User: The target is a DUF406 family protein from Tolumonas.

Target sequence: MTTVDHMEEVCEACGCVAEVGTIIRDGDDLVMIPVEGDNEEDARARQERYIAVAKEACPDVLVSSELQTVEDGVVLNTTLQFTCTAEKMIFEMRARFVR

Starting nanobody, numbered sequentially along the chain: QVQLVESGGGLVQAGDSLRLSCAASGRTYSIYLMAWFRQAPGKEREFVAAITREDGITYYADSVRGRFTISKDNAKNTVNLRMNSLKSEDTAIYYCAADRQVLESLIGQVDYYDYWGQGTQVTVSS

Here is the predicted structure of the unmutated complex.
């Protein structure tokens, strides 16, 4: 892959692009959170807390969900697509406090 | 609940290899990340390696990269740590840890993991 210079700098709002036209993402901008719950209502309530944190880190975050039934409840498989790695990292650091 | 049991520790010579195993039981379908940490006498517990359940993505501390290999057997809910070219600095209690999420930027942090085993001693002598 083409070498990419110093991507440590923060651009305008919440972006992580230091130079216009440089490819700085490789697919690390996606996070999957398996949100457990006793039932769908419980899982969605927990999911809303994760989504709130995600939108705080990245207002343009894309959210999708897939409900899965498991032995003793449900899992709401939540996919969060961020616009850059910096937003993903901010979300991950804050998400530990949602649990 | 999830319970983790380590095995395979022991006394070996510098340069030897050793294989650790960690068996998970209980609500194992809720475990998405398994990791090894270690703690030498008088030091803080430090990250060694981790592997994700779904994609089998592996992570290694710089001090063990190239010498240690983490692998998994999802059918048996176990992870293994093959440790090659052991050094006296690898002497430690090795702990298995597991979590219900994969928050990639947090995998090296002790306080991130919900579940811990009791540990297995590895001693490397000259």
């Amino acid at each position: 892959m083409t070498t990419v210079d110093h991507m440590e700098e923060v651009c305008e709002a919440c972006g992580c692009v230091a130079e216009v036209g440089t490819i700085i993402r490789d697919g690390d901008d996606l996070v999957m959170i398996p949100v457990e719950g006793d039932n769908e209502e419980d899982a969605r309530a927990r999911q809303e807390r994760y989504i709130a944190v995600a939108k705080e880190a990245c207002p343009d975050v894309l959210v999708s969900s897939e409900l899965q039934t498991v032995e003793d409840g449900v899992v709401l498989n939540t996919t969060l697509q961020f616009t850059c790695t910096a937003e993903k990292m901010i979300f991950e650091m804050r998400a530990r406090f949602v649990r | 609940q999830v319970q983790l049991v380590e095995s395979g520790g022991g006394l070996v010579q510098a340069g030897d290899s050793l294989r650790l195993s960690c068996a998970a039981s209980g609500r194992t379908y809720s475990i998405y990340l398994m990791a090894w940490f270690r703690q030498a006498p008088g030091k803080e517990r430090e990250f060694v390696a981790a592997i994700t359940r779904e994609d089998g993505i592996t992570y290694y501390a710089d001090s063990v990269r190239g010498r240690f290999t983490i692998s998994k057997d999802n059918a048996k809910n176990t992870v293994n740590l093959r440790m090659n070219s052991l050094k006296s600095e690898d002497t430690a209690i090795y702990y298995c840890a597991a979590d219900r999420q994969v928050l990639e930027s947090l995998i090296g942090q002790v306080d991130y993991y919900d579940y811990w085993g009791q540990g297995t001693q590895v001693t490397v002598s000259s």

Expert: Every structure and effect described here comes from computational prediction, not from measurement.

User: Does changing the binder's Tyr29 to Arg and Leu103 to Phe weaken binding?

Expert: No, it strengthens predicted binding. In CDR1, Arg29 still rests against target Val70 and replaces a hydrogen bond to target Asp72 with a salt bridge. In CDR3, Leu103 lies against only target Glu92, whereas Phe also reaches Val31, Ile33, Phe91 and Ala95, a nonpolar patch suited to a ring. Binder Asp111 loses its salt bridge to target Arg96. Either change could drive the gain, and both enter the parent sequence.

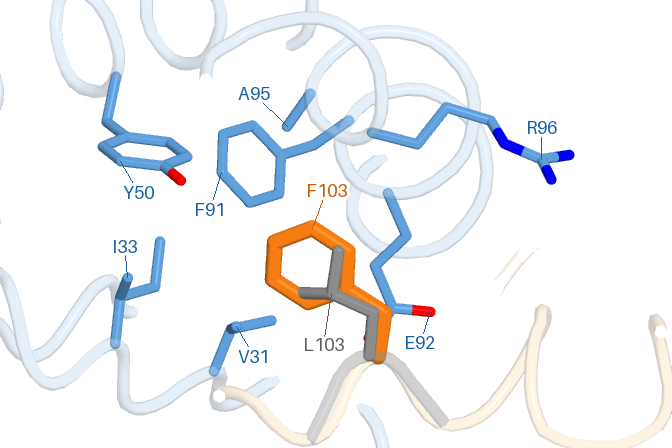
Leu103 to Phe, with the old side chain gray, the new one orange and target residues, including Val31, Ile33 and Phe91, blue. Here and below, any dashes link polar atoms that lie close in one sampled model; the discussion ignores those that don't recur across predictions.

User: Do Glu104 to Asp and Leu106 to Gln make the binder stick better?

Expert: No, predicted binding is worse, so the parent sequence stays. The shorter Asp104 keeps the salt bridge to target Lys88 but loses the backbone hydrogen bond to target Glu92. Gln106 adds a hydrogen bond to target Arg96, while binder Gln109 loses its own. The new polar contacts may not repay the lost ones.

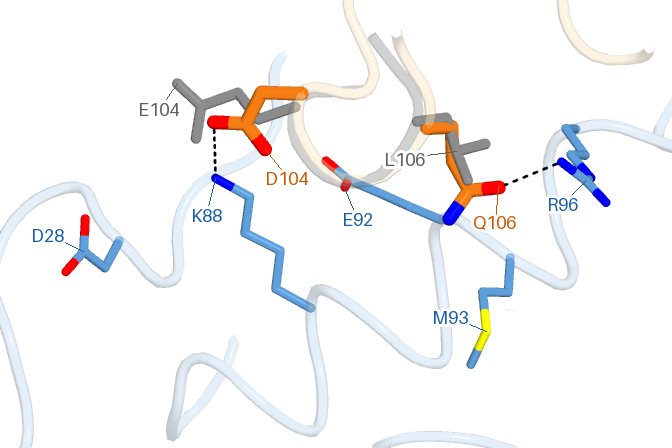
Glu104 to Asp and Leu106 to Gln, beside target Lys88, Glu92, Met93 and Arg96.

User: Characterise the binding outcome of Arg29 to Ile with Phe103 to Trp.

Expert: Severely impaired binding is predicted. The mutant cannot be placed reliably on the target, so its contacts are unknown. Ile cannot form a salt bridge with target Asp72, and Trp may be too bulky for the nonpolar patch, but neither explanation is established.

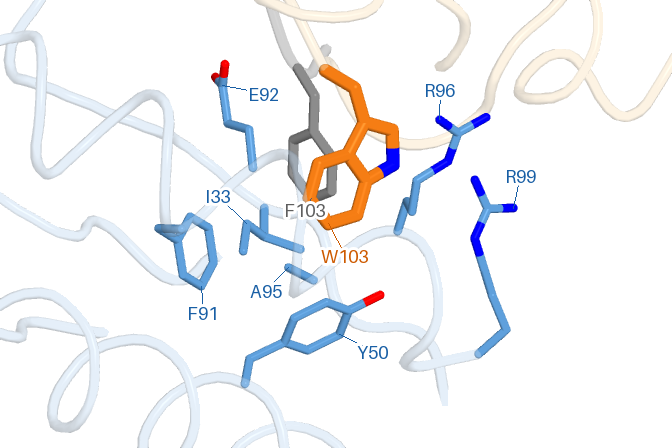
Phe103 to Trp, overlaid on the parent's pose, near target Ile33, Tyr50, Phe91 and Ala95.

User: Would a mutant with Arg29 to Tyr and Gln101 to Tyr outcompete the parent sequence?

Expert: No, it is expected to lose. Binder Gln101 only grazes the target, while Tyr101 lies against target Ile33, Pro34, Tyr50 and Arg99 and hydrogen bonds to Tyr50. However, Tyr29 gives up the salt bridge to target Asp72, and binder Ser30 loses its hydrogen bond to target Glu36. Those losses may outweigh the gains, or the ring at 101 may itself fit poorly.

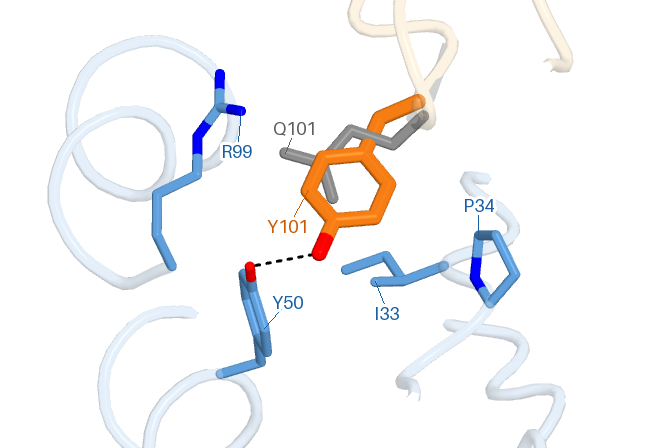
Gln101 to Tyr, with target Ile33, Pro34, Tyr50 and Arg99.

User: Does the Asp99 to Ala mutant lose affinity?

Expert: No, it gains predicted affinity and becomes the parent sequence. Binder Asp99 forms a salt bridge with target Arg99, whereas Ala has no lasting contact. The binder shifts, and its Asp111 regains the bridge to target Arg96. Removing one charge pair may let the whole interface settle better.

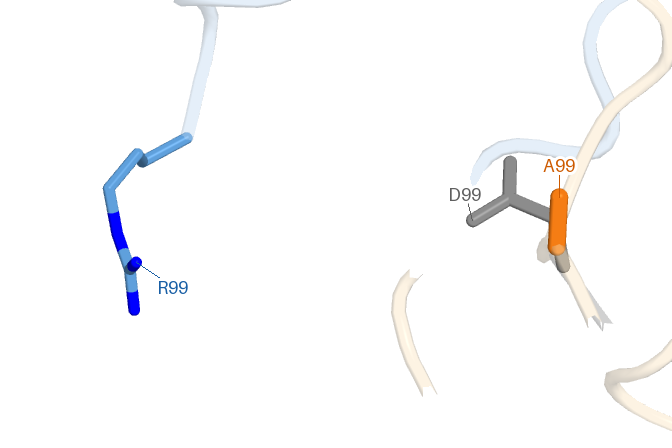
Binder Asp99 to Ala, beside target Arg99.

User: Do Ser30 to Gly and Ser105 to Asp weaken binding?

Expert: Yes, predicted binding falls sharply. Gly30 loses the hydrogen bond to target Glu36, and binder Arg27 loses its salt bridge to that residue. Asp105 pairs with target Lys88, but gives up serine's side-chain hydrogen bond to target Glu92 and sets a negative charge beside that acid. Either change could be responsible.

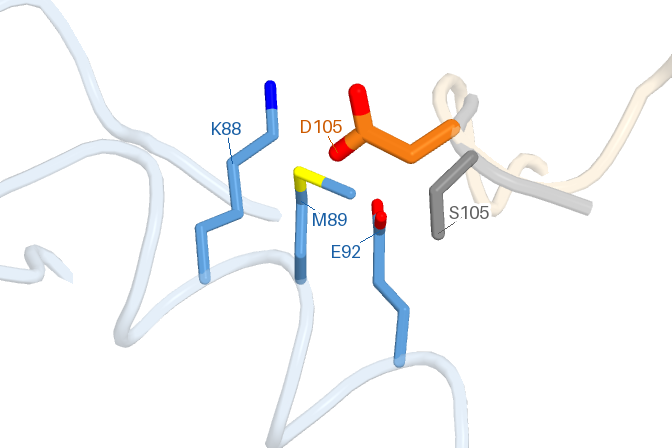
Ser105 to Asp, with target Lys88, Met89 and Glu92.

User: Do Arg100 to Tyr and Val102 to Ile make the binder stick better?

Expert: No, modelled binding is much worse. Both positions only brush the target before and after, and binder Gln101 even gains a hydrogen bond to target Tyr50. The contacts do not explain the drop.

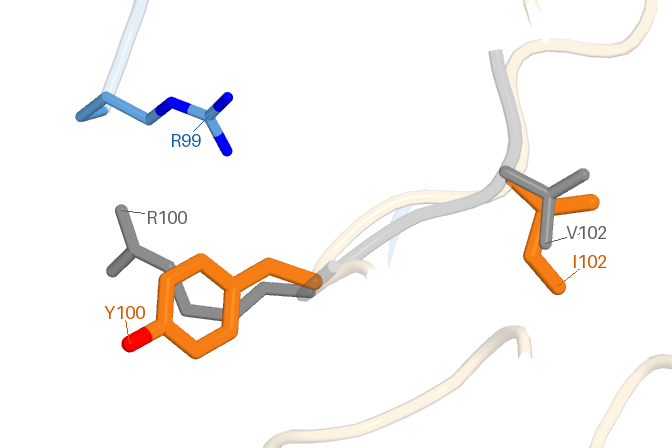
Arg100 to Tyr and Val102 to Ile, near target Arg99.

User: Characterise the binding outcome of Tyr32 to Lys.

Expert: Predicted binding is greatly impaired. Lys32 touches target Pro34 as Tyr does, while binder Ser30 loses its hydrogen bond to target Glu36. A flexible, positive side chain may suit this spot poorly, though the contacts hardly account for so large an effect.

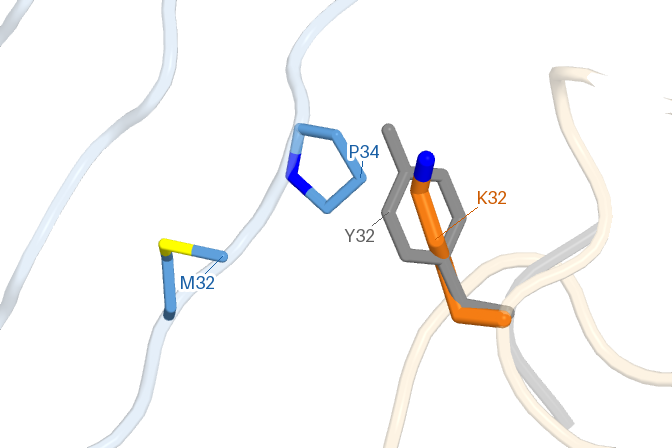
Binder Tyr32 to Lys, against target Met32 and Pro34.

User: Would the Val102 to Met mutant outcompete the parent sequence?

Expert: No, it is predicted to lose by a wide margin. Val102 skims target Val31 and Glu92, and Met skims only Glu92, which explains little. Since the mutant carrying Ile here also fares badly, the small valine may help shape CDR3.

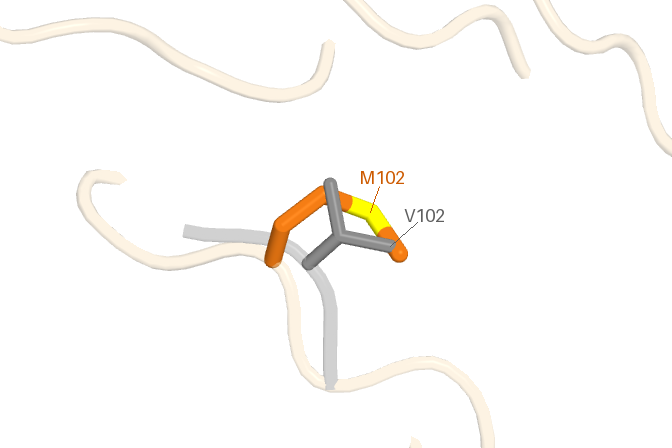
Val102 to Met, with no target residue near enough to show.

User: Does the mutant with Tyr32 to Leu and Phe103 to Asn lose affinity?

Expert: Yes, much of the predicted affinity is lost, and no dependable bound arrangement emerges. In the parent sequence, Tyr32 meets target Pro34 and Phe103 covers the target's nonpolar patch. Small, polar Asn is probably a poor match for that patch, although Leu32 may contribute too.

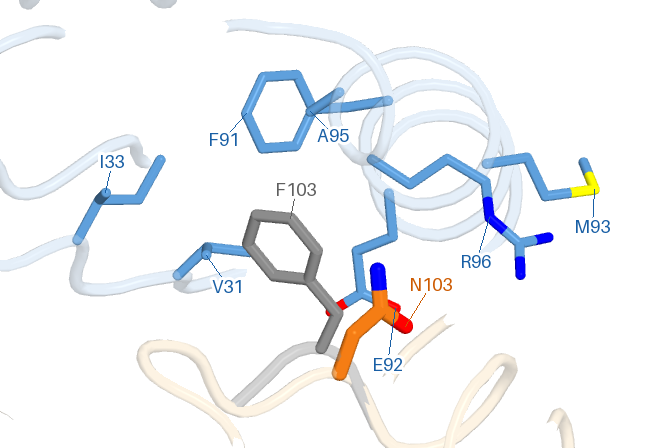
Phe103 to Asn, overlaid on the parent's pose, near target Val31, Ile33, Phe91 and Ala95.

User: Do Arg29 to Gly and Leu106 to Val weaken binding?

Expert: No, predicted binding looks about the same, and the parent sequence stays. Gly29 loses arginine's salt bridges to target Glu36 and Asp72, while Val106 keeps leucine's contacts with target Met93 and Arg96. The binder shifts, bringing its Phe103 against target Tyr50 and Arg96, which may compensate. Arg29 thus appears dispensable, at least in this pairing.

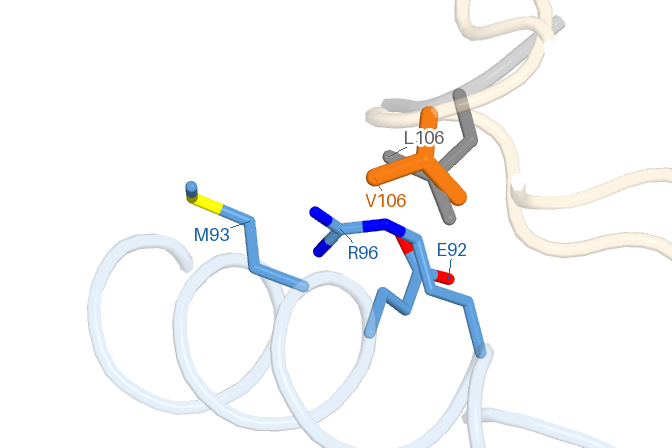
Leu106 to Val, with target Glu92, Met93 and Arg96.

User: Do Glu104 to Ile and Asp111 to Lys make the binder stick better?

Expert: No, computed binding is far worse. Ile104 loses both the salt bridge to target Lys88 and the backbone hydrogen bond to target Glu92. Lys111 loses the bridge to target Arg96. These basic helix residues seem to favor acidic partners, though the two losses cannot be weighed separately.

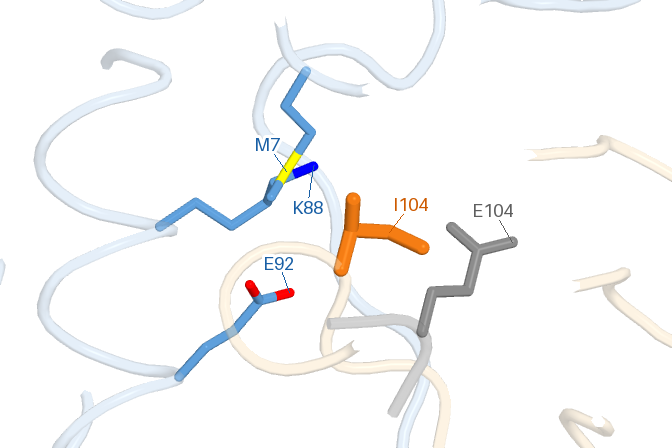
Glu104 to Ile, with target Met7, Lys88 and Glu92.

User: Characterise the binding outcome of Tyr32 to Trp with Leu106 to Phe.

Expert: Binding is predicted to be strongly impaired. Trp32 keeps target Pro34 and adds target Met32, while Phe106 keeps target Met93 and Arg96 and adds Glu92. These contacts reveal no cause, but one or both larger rings may be hard to accommodate.

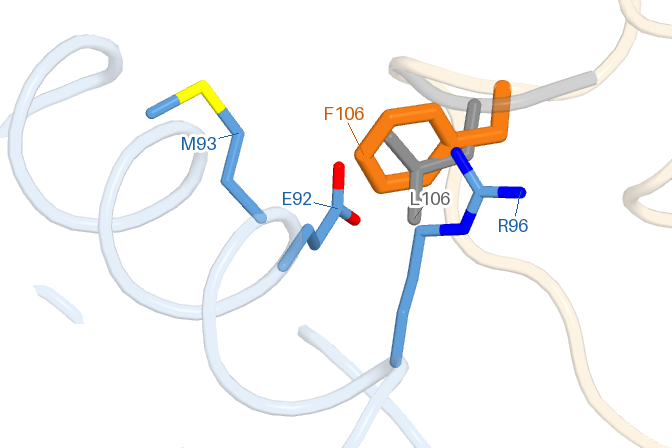
Leu106 to Phe, beside target Glu92, Met93 and Arg96.

User: Would a mutant with Glu54 to Asp and Gln101 to Ile outcompete the parent sequence?

Expert: Yes, it is expected to, and it becomes the new parent sequence. Where Gln101 makes only glancing contact, Ile nestles against target Ile33, Pro34 and Tyr50, although binder Phe103 loses touch with target Phe91. Position 54, in CDR2, has no persistent contact with either acid in place. Hydrophobic packing at 101 is the likelier cause, but it is not tested alone.

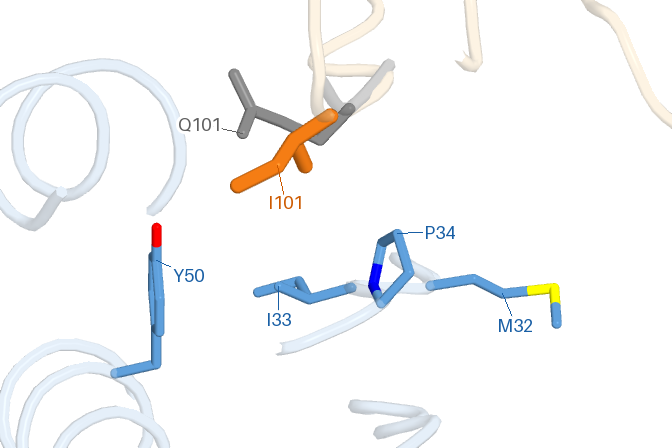
Gln101 to Ile, with target Met32, Ile33, Pro34 and Tyr50.

User: Does the mutant with Tyr32 to Glu and Asp114 to Asn lose affinity?

Expert: No, predicted affinity is roughly preserved, and neither change is kept. Glu32 still meets target Pro34, though binder Ile101 no longer does, and Asn114 loses the salt bridge to target Arg99. Neither the ring nor that bridge appears essential here, although the changes could offset each other.

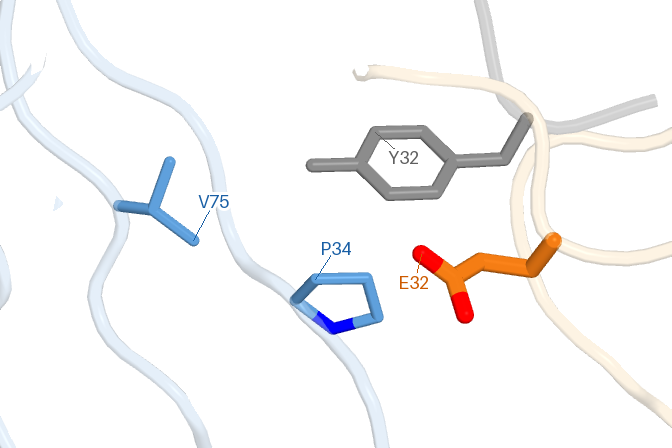
Tyr32 to Glu, near target Pro34 and Val75.

User: Does Ser30 to His weaken binding?

Expert: No, modelled binding looks essentially unaffected. His30 keeps the hydrogen bond to target Glu36 and also leans against it, with no evident benefit, so Ser stays.

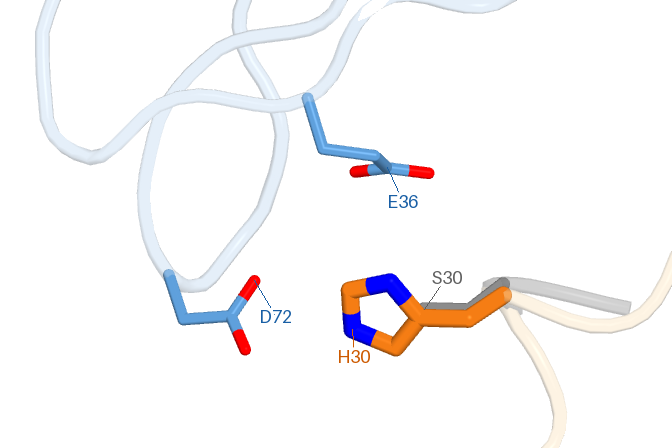
Ser30 to His, with target Glu36 and Asp72.

User: Which design is best overall?

Expert: The one carrying Tyr29 to Arg, Glu54 to Asp, Asp99 to Ala, Gln101 to Ile and Leu103 to Phe. It is predicted to bind far better than the starting nanobody, with a confidently modelled interface.

Its sequence: QVQLVESGGGLVQAGDSLRLSCAASGRTRSIYLMAWFRQAPGKEREFVAAITRDDGITYYADSVRGRFTISKDNAKNTVNLRMNSLKSEDTAIYYCAAARIVFESLIGQVDYYDYWGQGTQVTVSS

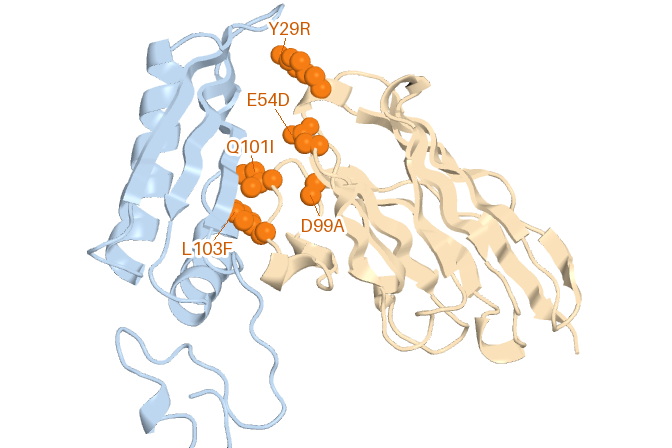
The final complex, with the target pale blue, the binder pale orange and side chains that differ from the start as orange spheres.

User: What does this target want from a binder?

Expert: The predictions favor a CDR3 with hydrophobic side chains of the proper size: Ile101 against target Ile33, Pro34 and Tyr50, Phe103 between the target's strand at Val31 and Ile33 and its helix at Ala95, and Leu or perhaps Val at 106 against target Met93 and Arg96. Around these, they favor polar partners for that helix: binder Glu104 for target Lys88, Ser105 for target Glu92, and Gln109 for target Arg96. Binder Ala99 and Val102 are preferred despite little direct contact.

CDR1 meets target Asp72 through Arg27 and Arg29, target Glu36 through Ser30, and target Pro34 through Tyr32, and it tolerates some variation.

The predictions argue most directly against Lys at binder position 32 and Met at 102. From paired changes, they also caution against Trp or Asn at 103, Asp at 105, Gln or Phe at 106, and removing the acids at 104 and 111 together. Extra contacts alone do not ensure better predicted binding.